Side-chain substitutions in a minibinder against oligoribonuclease

The target is a bacterial oligoribonuclease, with the sequence: MEIDKHKKPTKFLWVDLEMTGLDPEQHVIIEVAAEVTDLEFKTLASYEALIKHDQSVIDRSNEWAAKQHAASGLTERCQAEGRAETEVIHELVGFIQAQFGQEPAVLAGNSIHNDRLFIKKWWPEVDSLLHYRMLDVSSWKVVMQTKYGLNFIKPETHRAFEDIQGSIAELQYYLEWLGKHGSQDR

The starting minibinder has the sequence: MSYNITVDTPVGRAYFEFRDRAYAEAMARAQRLLRSGELTLEEAFEEIRELGEELRALGRRLQAAQ

This is the structural model for those sequences.
Amino acid sequence: MEIDKHKKPTKFLWVDLEMTGLDPEQHVIIEVAAEVTDLEFKTLASYEALIKHDQSVIDRSNEWAAKQHAASGLTERCQAEGRAETEVIHELVGFIQAQFGQEPAVLAGNSIHNDRLFIKKWWPEVDSLLHYRMLDVSSWKVVMQTKYGLNFIKPETHRAFEDIQGSIAELQYYLEWLGKHGSQDR
Amino acid sequence: MSYNITVDTPVGRAYFEFRDRAYAEAMARAQRLLRSGELTLEEAFEEIRELGEELRALGRRLQAAQ
Repeated sequence: MEIDKHKKPTKFLWVDLEMTGLDPEQHVIIEVAAEVTDLEFKTLASYEALIKHDQSVIDRSNEWAAKQHAASGLTERCQAEGRAETEVIHELVGFIQAQFGQEPAVLAGNSIHNDRLFIKKWWPEVDSLLHYRMLDVSSWKVVMQTKYGLNFIKPETHRAFEDIQGSIAELQYYLEWLGKHGSQDR
Repeated sequence: MSYNITVDTPVGRAYFEFRDRAYAEAMARAQRLLRSGELTLEEAFEEIRELGEELRALGRRLQAAQ
């Protein structure tokens, strides 16, 4: 159904993508994890998928990405178990629509604008369901580190689902700290 | 392919409550041990990855039992 742009968000759509590189014009999405939480970050629903691409597309991965995904086993799993991208897009659209209805989905994660660029390029049907604003935990990281010296040490797994959990934990860490110390900034 | 589980059932609600708590506890532990030097980043990564695999397997079993 049609998105109501004026509907106030009640939920977050946490997303992490694994890609074959950093340039949406040359690189593709090979893994998606999406997790819906309420405003208190309690999980309401979860989706994940591996995406299969022709080897010639995978061969154009940037060197760093190819190394990381070979080491984690992600490339091998995508080739063996990955789904057609069109099927994943269709499922993800249905997942978002079931959870958000007419509410535009606020995209959330670390450096989430990069994921948004890939979604705009390759998954416009998903992009059309998203709120224009995003919850970027990396912006919080910048403020917390530079103003307060607060550092969250996050293990990076380079697997989409686990990295979402890291992003949620990071933001909760900052908010909990502010709840204890934030009034001192007034 | 993955699964789609929601809080619309008592089992789904219990699963997510358990999973959310398990990750919160694991991340808090990892923070403490990384700061003390008792864990390396690689060790913490492996612990979180293993937890993730177990929780996904549990979720699949619970979904299949519905």

All structures and binding effects described here are computed rather than measured.

The first mutant carries Y23M in the binder's first helix, where Tyr23 lies against Phe161 and Gln165 of a target helix. Upon Y23M, the complex is predicted to form more readily, and this becomes the best design so far. Met23 keeps only the Gln165 contact. Nearby, binder Arg19 loses a hydrogen bond to target Thr43, and binder Asp20 no longer sits close to the like-charged target Glu35. A slim, flexible side chain may fit this surface more easily than a ring.

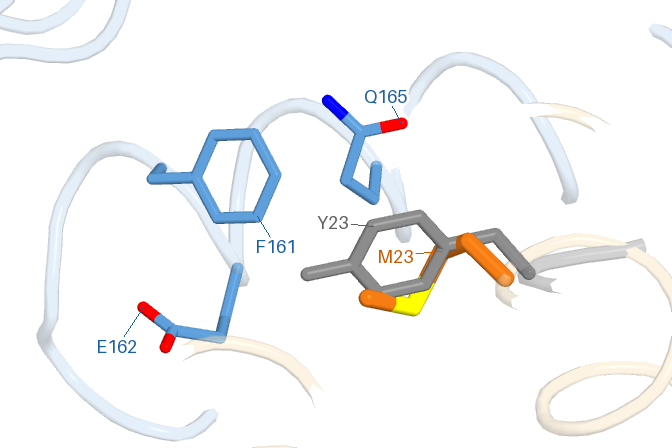
Y23M beside target Phe161, Glu162 and Gln165, with the old side chain in gray, the new one in orange and target residues in blue. Here and below, any dashes link polar atoms that lie close in one sampled model; the text goes by what most predictions agree on, which may be fewer bonds.

F16Y adds a hydroxyl to Phe16 of the same binder helix, which covers the target from Thr43 to Ser46. After F16Y, the predicted affinity is lower. Tyr16 hydrogen-bonds to the backbone of target Ser46, while binder Ile5 loses its backbone bond to that residue and binder Thr6 leaves target Ala45. The hydroxyl probably competes with the pairing between binder and target strands.

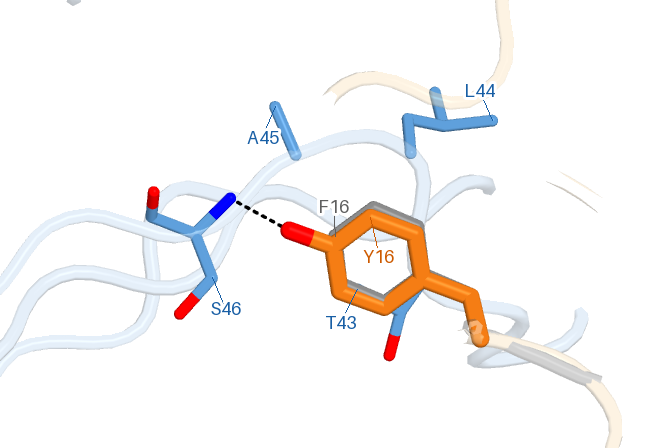
F16Y with target Thr43, Leu44, Ala45 and Ser46.

Q31Y replaces the binder's Gln31, a first-helix residue that touches Phe152 and Ile153 in a target loop and hydrogen-bonds to the Ile153 backbone. Carrying Q31Y, the binder is predicted to interact far more weakly than the best design so far. No reliable bound arrangement emerges, so the new contacts are unknown. A rigid ring may be unable to reproduce the amide's bond to the loop.

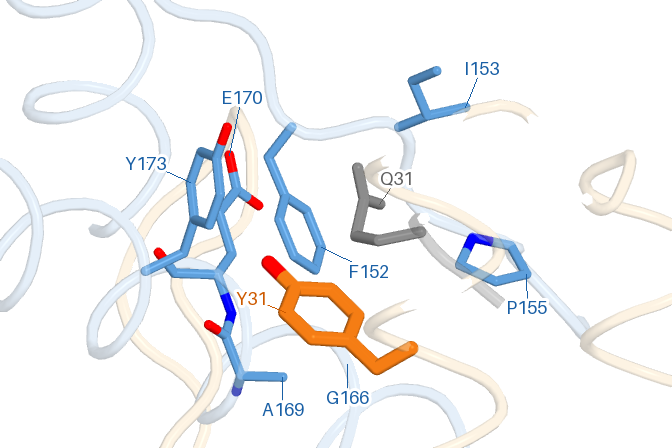
Q31Y overlaid on the earlier design's pose, near target Phe152, Ile153, Pro155 and Tyr173.

R19N+R56Y exchanges an arginine in each binder helix. Arg19 forms a salt bridge with target Glu35 and a hydrogen bond with target Ser46, Arg56 pairs with target Glu48 and Glu162, and both touch target Phe161. Scoring the pair suggests much poorer predicted binding. The mutant cannot be placed on the target with confidence. Lost charge pairing is a likely cause, although neither substitution can be singled out.

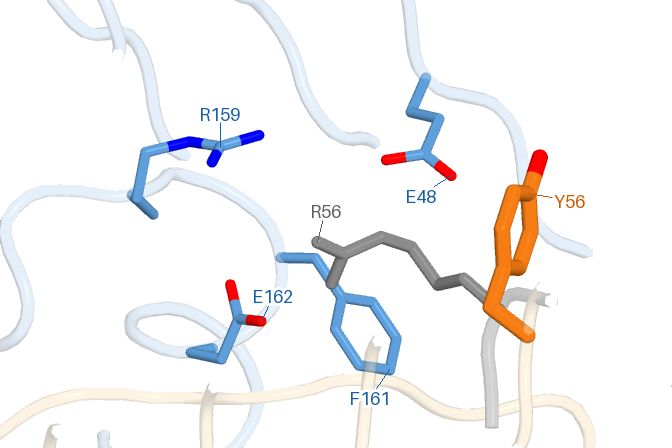
R56Y overlaid on the earlier design's pose, with target Glu48, Arg159, Phe161 and Glu162.

A30L enlarges Ala30 in the binder's first helix, which only grazes target Pro155. It would seem that A30L leaves the computed affinity lower. Leu30 finds no lasting partner on the target, and binder Met27 loses contact with target Gly166. The added bulk may disturb neighbouring packing while contributing none of its own.

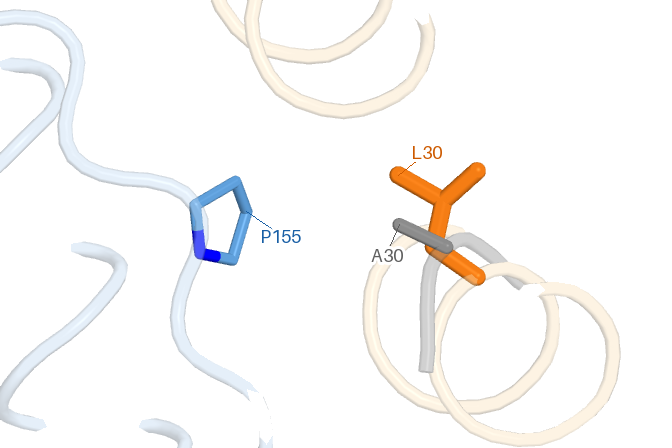
A30L beside target Pro155.

Y3E+I48K alters the binder's first strand, where Tyr3 rests on target Glu48, and its second helix, where Ile48 meets target Thr157 and Glu162. Upon these substitutions, the complex is expected to form less readily. Glu3 makes a backbone hydrogen bond with target Glu48 but brings a like charge near it. Lys48 keeps the isoleucine's contacts, hydrogen-bonds to the backbone of target Pro155 and Glu162, and forms a salt bridge with target Asp163. Binder Asp20 again approaches target Glu35. The new charges may cost more than their bonds return, but this mutant alone cannot apportion the loss.

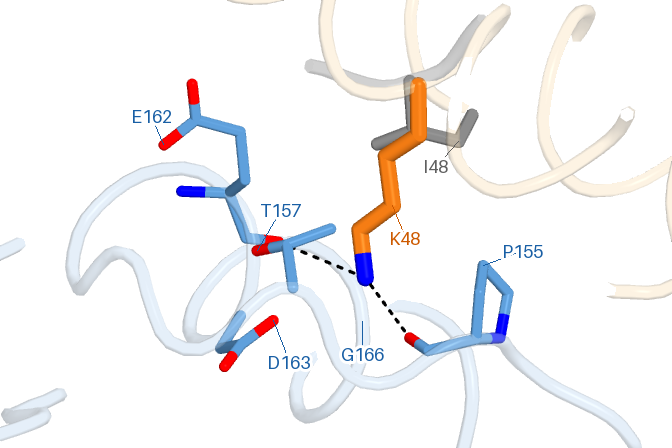
I48K, from Y3E+I48K, with target Pro155, Thr157, Glu162 and Asp163.

Y3R+G52L changes binder Tyr3, the neighbour of target Glu48, along with Gly52 of the second helix, which lies just within reach of target Phe161 and Glu162. After Y3R+G52L, the modelled affinity is far lower. Arg3 touches target Glu48 without forming a salt bridge, and Leu52 meets target Glu162 and Gln165. Binder Ser2 parts from target Tyr47, and binder Met27 from target Gln165 and Gly166. These losses suggest a shift in how the binder sits, which either substitution could cause.

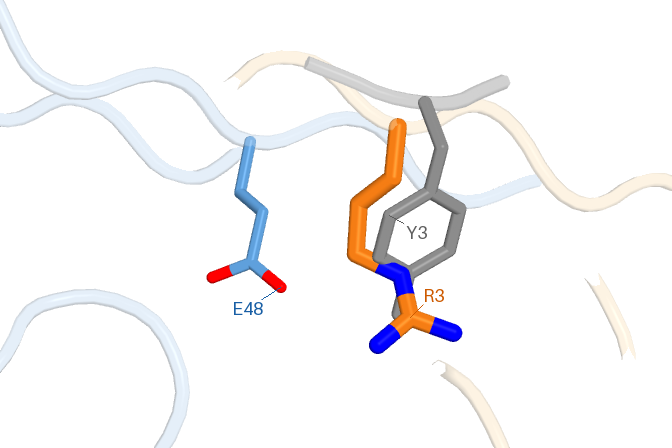
Y3R beside target Glu48.

The next mutant carries I48K alone, replacing the binder isoleucine that contacts target Thr157 and Glu162. With this substitution, the predicted interaction is much weaker than that of the best design so far. Lys48 makes the same backbone bonds and salt bridge as before, while like charges approach elsewhere: binder Asp20 to target Glu35, and binder Arg60 to target Arg77. Stripping water from a lysine in a site suited to isoleucine probably outweighs the new bonds. The milder loss with Y3E+I48K hints that Y3E partly compensates.

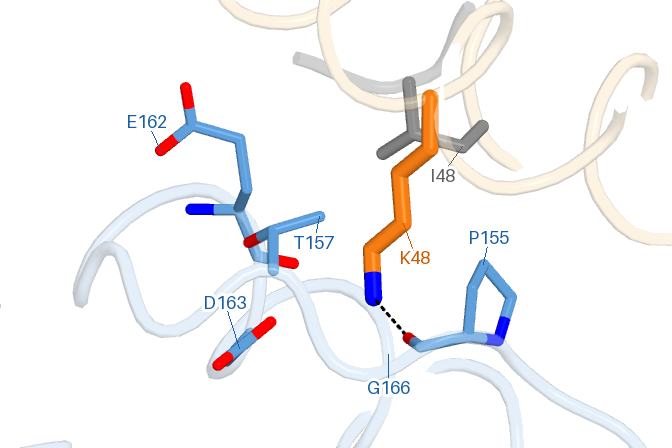
I48K alone, with target Pro155, Thr157, Glu162 and Asp163.

F16L+F45R replaces a phenylalanine in each binder helix. Phe16 spans target Thr43 to Ser46, and Phe45 leans on Pro155 and Glu156 of the target loop. Scoring this mutant points to better predicted binding, and both substitutions are carried forward with Y23M. Leu16 touches only target Thr43, while Arg45 retains the loop contacts and adds a hydrogen bond to the Glu156 backbone. Binder Met23 and Leu41 now reach target Phe161 and Pro155, respectively. Arginine plausibly suits the loop because its stem packs while its tip donates a bond, but neither substitution is tested alone.

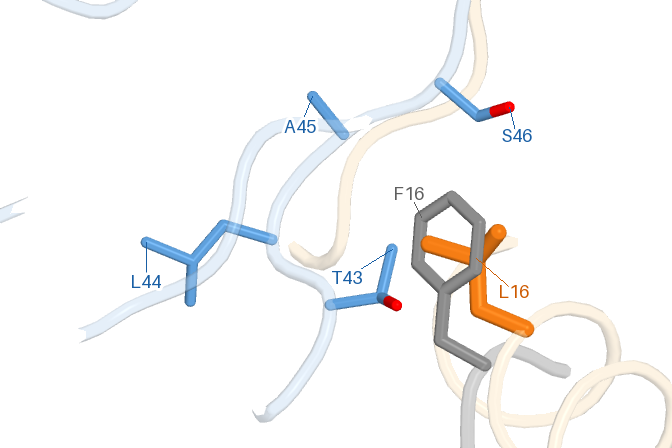
F16L with target Thr43, Leu44, Ala45 and Ser46.

Y3L returns to binder Tyr3, which in this background both touches target Glu48 and shares a backbone hydrogen bond with it. It would seem that Y3L leaves the predicted affinity higher, and it joins the best design so far. Leu3 preserves both interactions, and binder Arg56 loses its contact with target Phe161. The contacts do not explain the gain, though they indicate that the ring is dispensable.

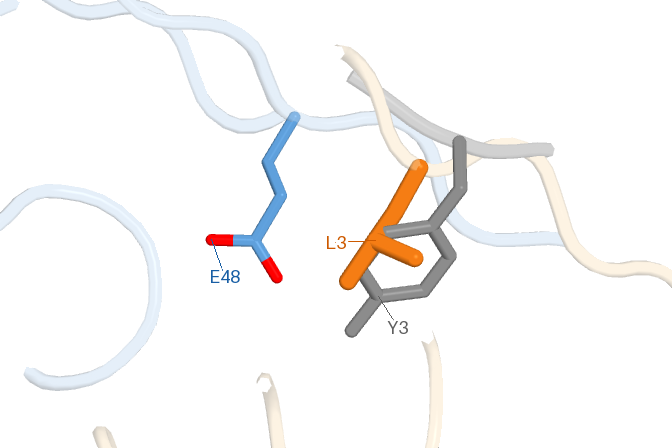
Y3L beside target Glu48.

G52Y places a ring at binder Gly52, which now only brushes target Glu162. Upon G52Y, the complex is predicted to form about as readily, and glycine is retained. Tyr52 hydrogen-bonds to target Glu48 and packs against it, Phe161 and Glu162, but binder Arg56 loses its salt bridge to Glu162. There appears to be room for a large residue, whose gains may be cancelled by what it displaces.

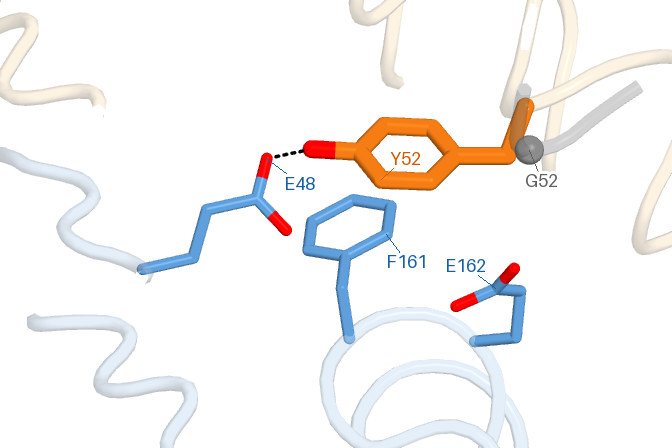
G52Y with target Glu48, Phe161 and Glu162.

D20Y replaces Asp20 in the binder's first helix, which hydrogen-bonds to target Thr43 while lying near the negative charge of target Glu35. Carrying D20Y, the binder is expected to interact far more weakly than the best design so far. The modelling yields no trustworthy complex. A short hydrogen-bonding side chain may matter more here than relief from charge repulsion, or the ring may simply not fit.

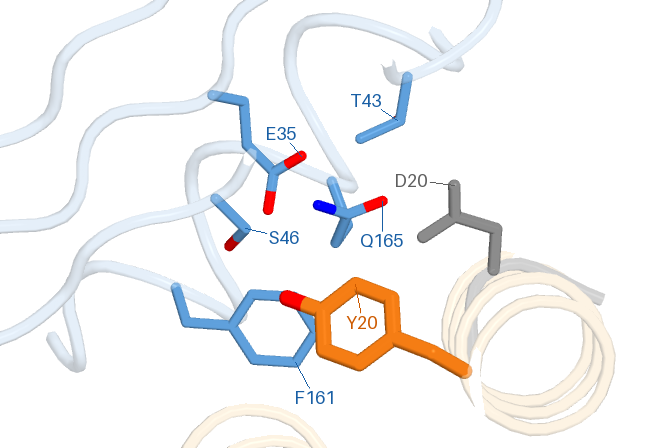
D20Y overlaid on the earlier design's pose, near target Glu35, Thr43 and Ser46.

V7F+D20L changes the same aspartate, the partner of target Thr43, together with Val7, a binder loop residue that touches target Leu44 and pairs with its backbone. Scoring V7F+D20L suggests much poorer binding in the model, again without a dependable placement. Phe7 could disrupt the end of the strand pairing, but the resemblance to D20Y suggests that losing Asp20 may be enough.

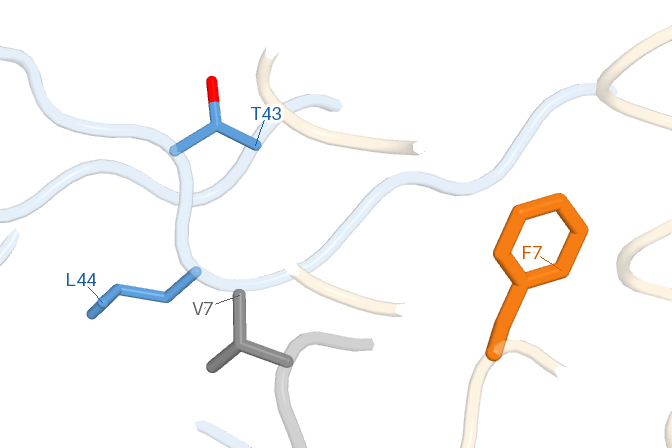
V7F overlaid on the earlier design's pose, with target Thr43 and Leu44.

R19K+G52Y alters binder Arg19, which engages target Glu35, Ser46 and Phe161, and binder Gly52, at the fringe of target Glu162. The pair would seem to leave the computed affinity lower. Lys19 keeps the salt bridge and the Phe161 contact but hydrogen-bonds to target Thr43 and Gln165 instead of Ser46. Tyr52 lies on target Phe161 and Glu162 without its bond to Glu48. Since G52Y alone is roughly neutral, lysine is the likelier cause, implying that arginine's shape matters as well as its charge.

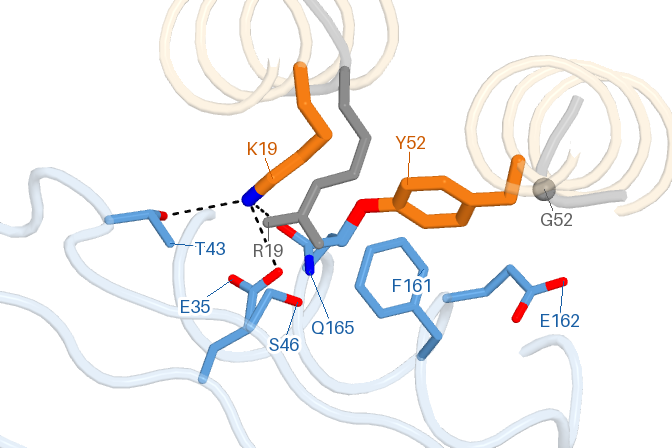
R19K+G52Y with target Glu35, Thr43, Ser46, Phe161, Glu162 and Gln165.

M23Q+A44I changes binder Met23, which rests on target Phe161 and Gln165, and Ala44 of the second helix, which touches target Pro155. Upon these substitutions, the modelled complex forms about as readily, and neither is kept. Gln23 and Ile44 hold the same partners, while binder Met27 gains target Pro155 and Ala169. Unless opposing effects cancel, position 23 accepts a flexible side chain whether or not it is polar.

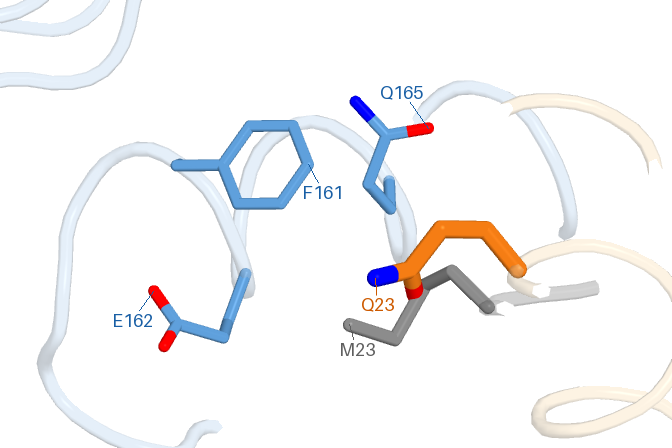
M23Q with target Phe161, Glu162 and Gln165.

R49T shortens Arg49 in the binder's second helix, which contacts target Ser72 and Thr157 and hydrogen-bonds to the Thr157 backbone. After R49T, the predicted affinity is essentially the same, and arginine stays. Thr49 makes only glancing contact with target Thr157 and Glu162. The arginine's interactions therefore seem to add little, perhaps because fixing so mobile a side chain has its own cost.

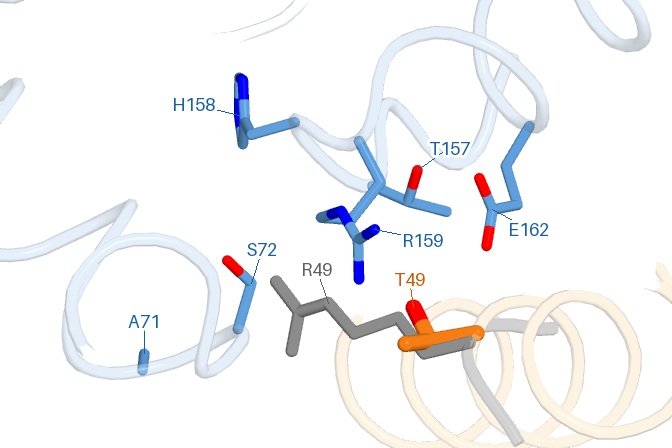
R49T near target Ser72, Thr157 and Glu162.

I5Q affects Ile5 in the binder's first strand, whose backbone hydrogen-bonds to that of target Ser46. Carrying I5Q, the binder forms a predicted interaction that about matches that of the best design so far, which remains unchanged. Gln5 makes the same bond, and the tolerance probably reflects a contact made through the main chain.

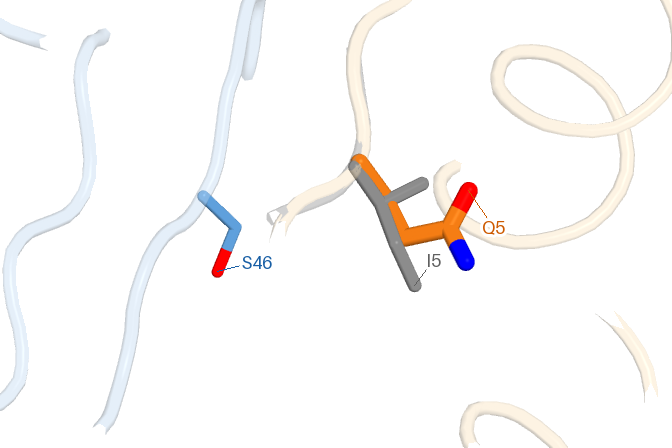
I5Q beside target Ser46.

The best design overall carries Y3L+F16L+Y23M+F45R and is predicted to bind far better than the starting design, with a confidently modelled interface.

Its sequence is: MSLNITVDTPVGRAYLEFRDRAMAEAMARAQRLLRSGELTLEEAREEIRELGEELRALGRRLQAAQ

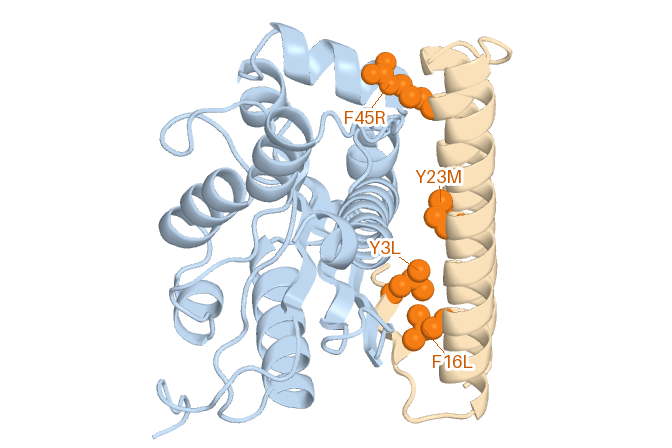
The final complex, with the target in pale blue, the binder in pale orange and the side chains that differ from the start as orange spheres.

Against this target, the predictions favor a binder whose backbone at positions 3, 5 and 7 pairs with target Glu48, Ser46 and Leu44. Leucine is preferred to tyrosine at position 3, and position 5 takes isoleucine or glutamine. Beside this pairing, position 16 does best with a nonpolar side chain that cannot compete for backbone bonds.

In the binder's first helix, they favor Arg19 opposite target Glu35, Asp20 bonded to target Thr43, a flexible residue at 23 and Met27 against the target helix around Gln165, and Gln31 bonded to the backbone of target Ile153. In the second, they favor nonpolar Ile48 against target Thr157 and Glu162, Arg56 paired with target Glu48 and Glu162, and, at least alongside Leu16, Arg45 on the target loop. Position 49 appears more forgiving, and position 52 accepts tyrosine without benefit.

The predictions disfavor tyrosine at binder positions 16, 20 and 31, leucine at 30 and lysine at 48, as well as the joint loss of Arg19 and Arg56. Additional contacts alone are a poor guide, since a new bond may displace an existing one or require a charge to be buried.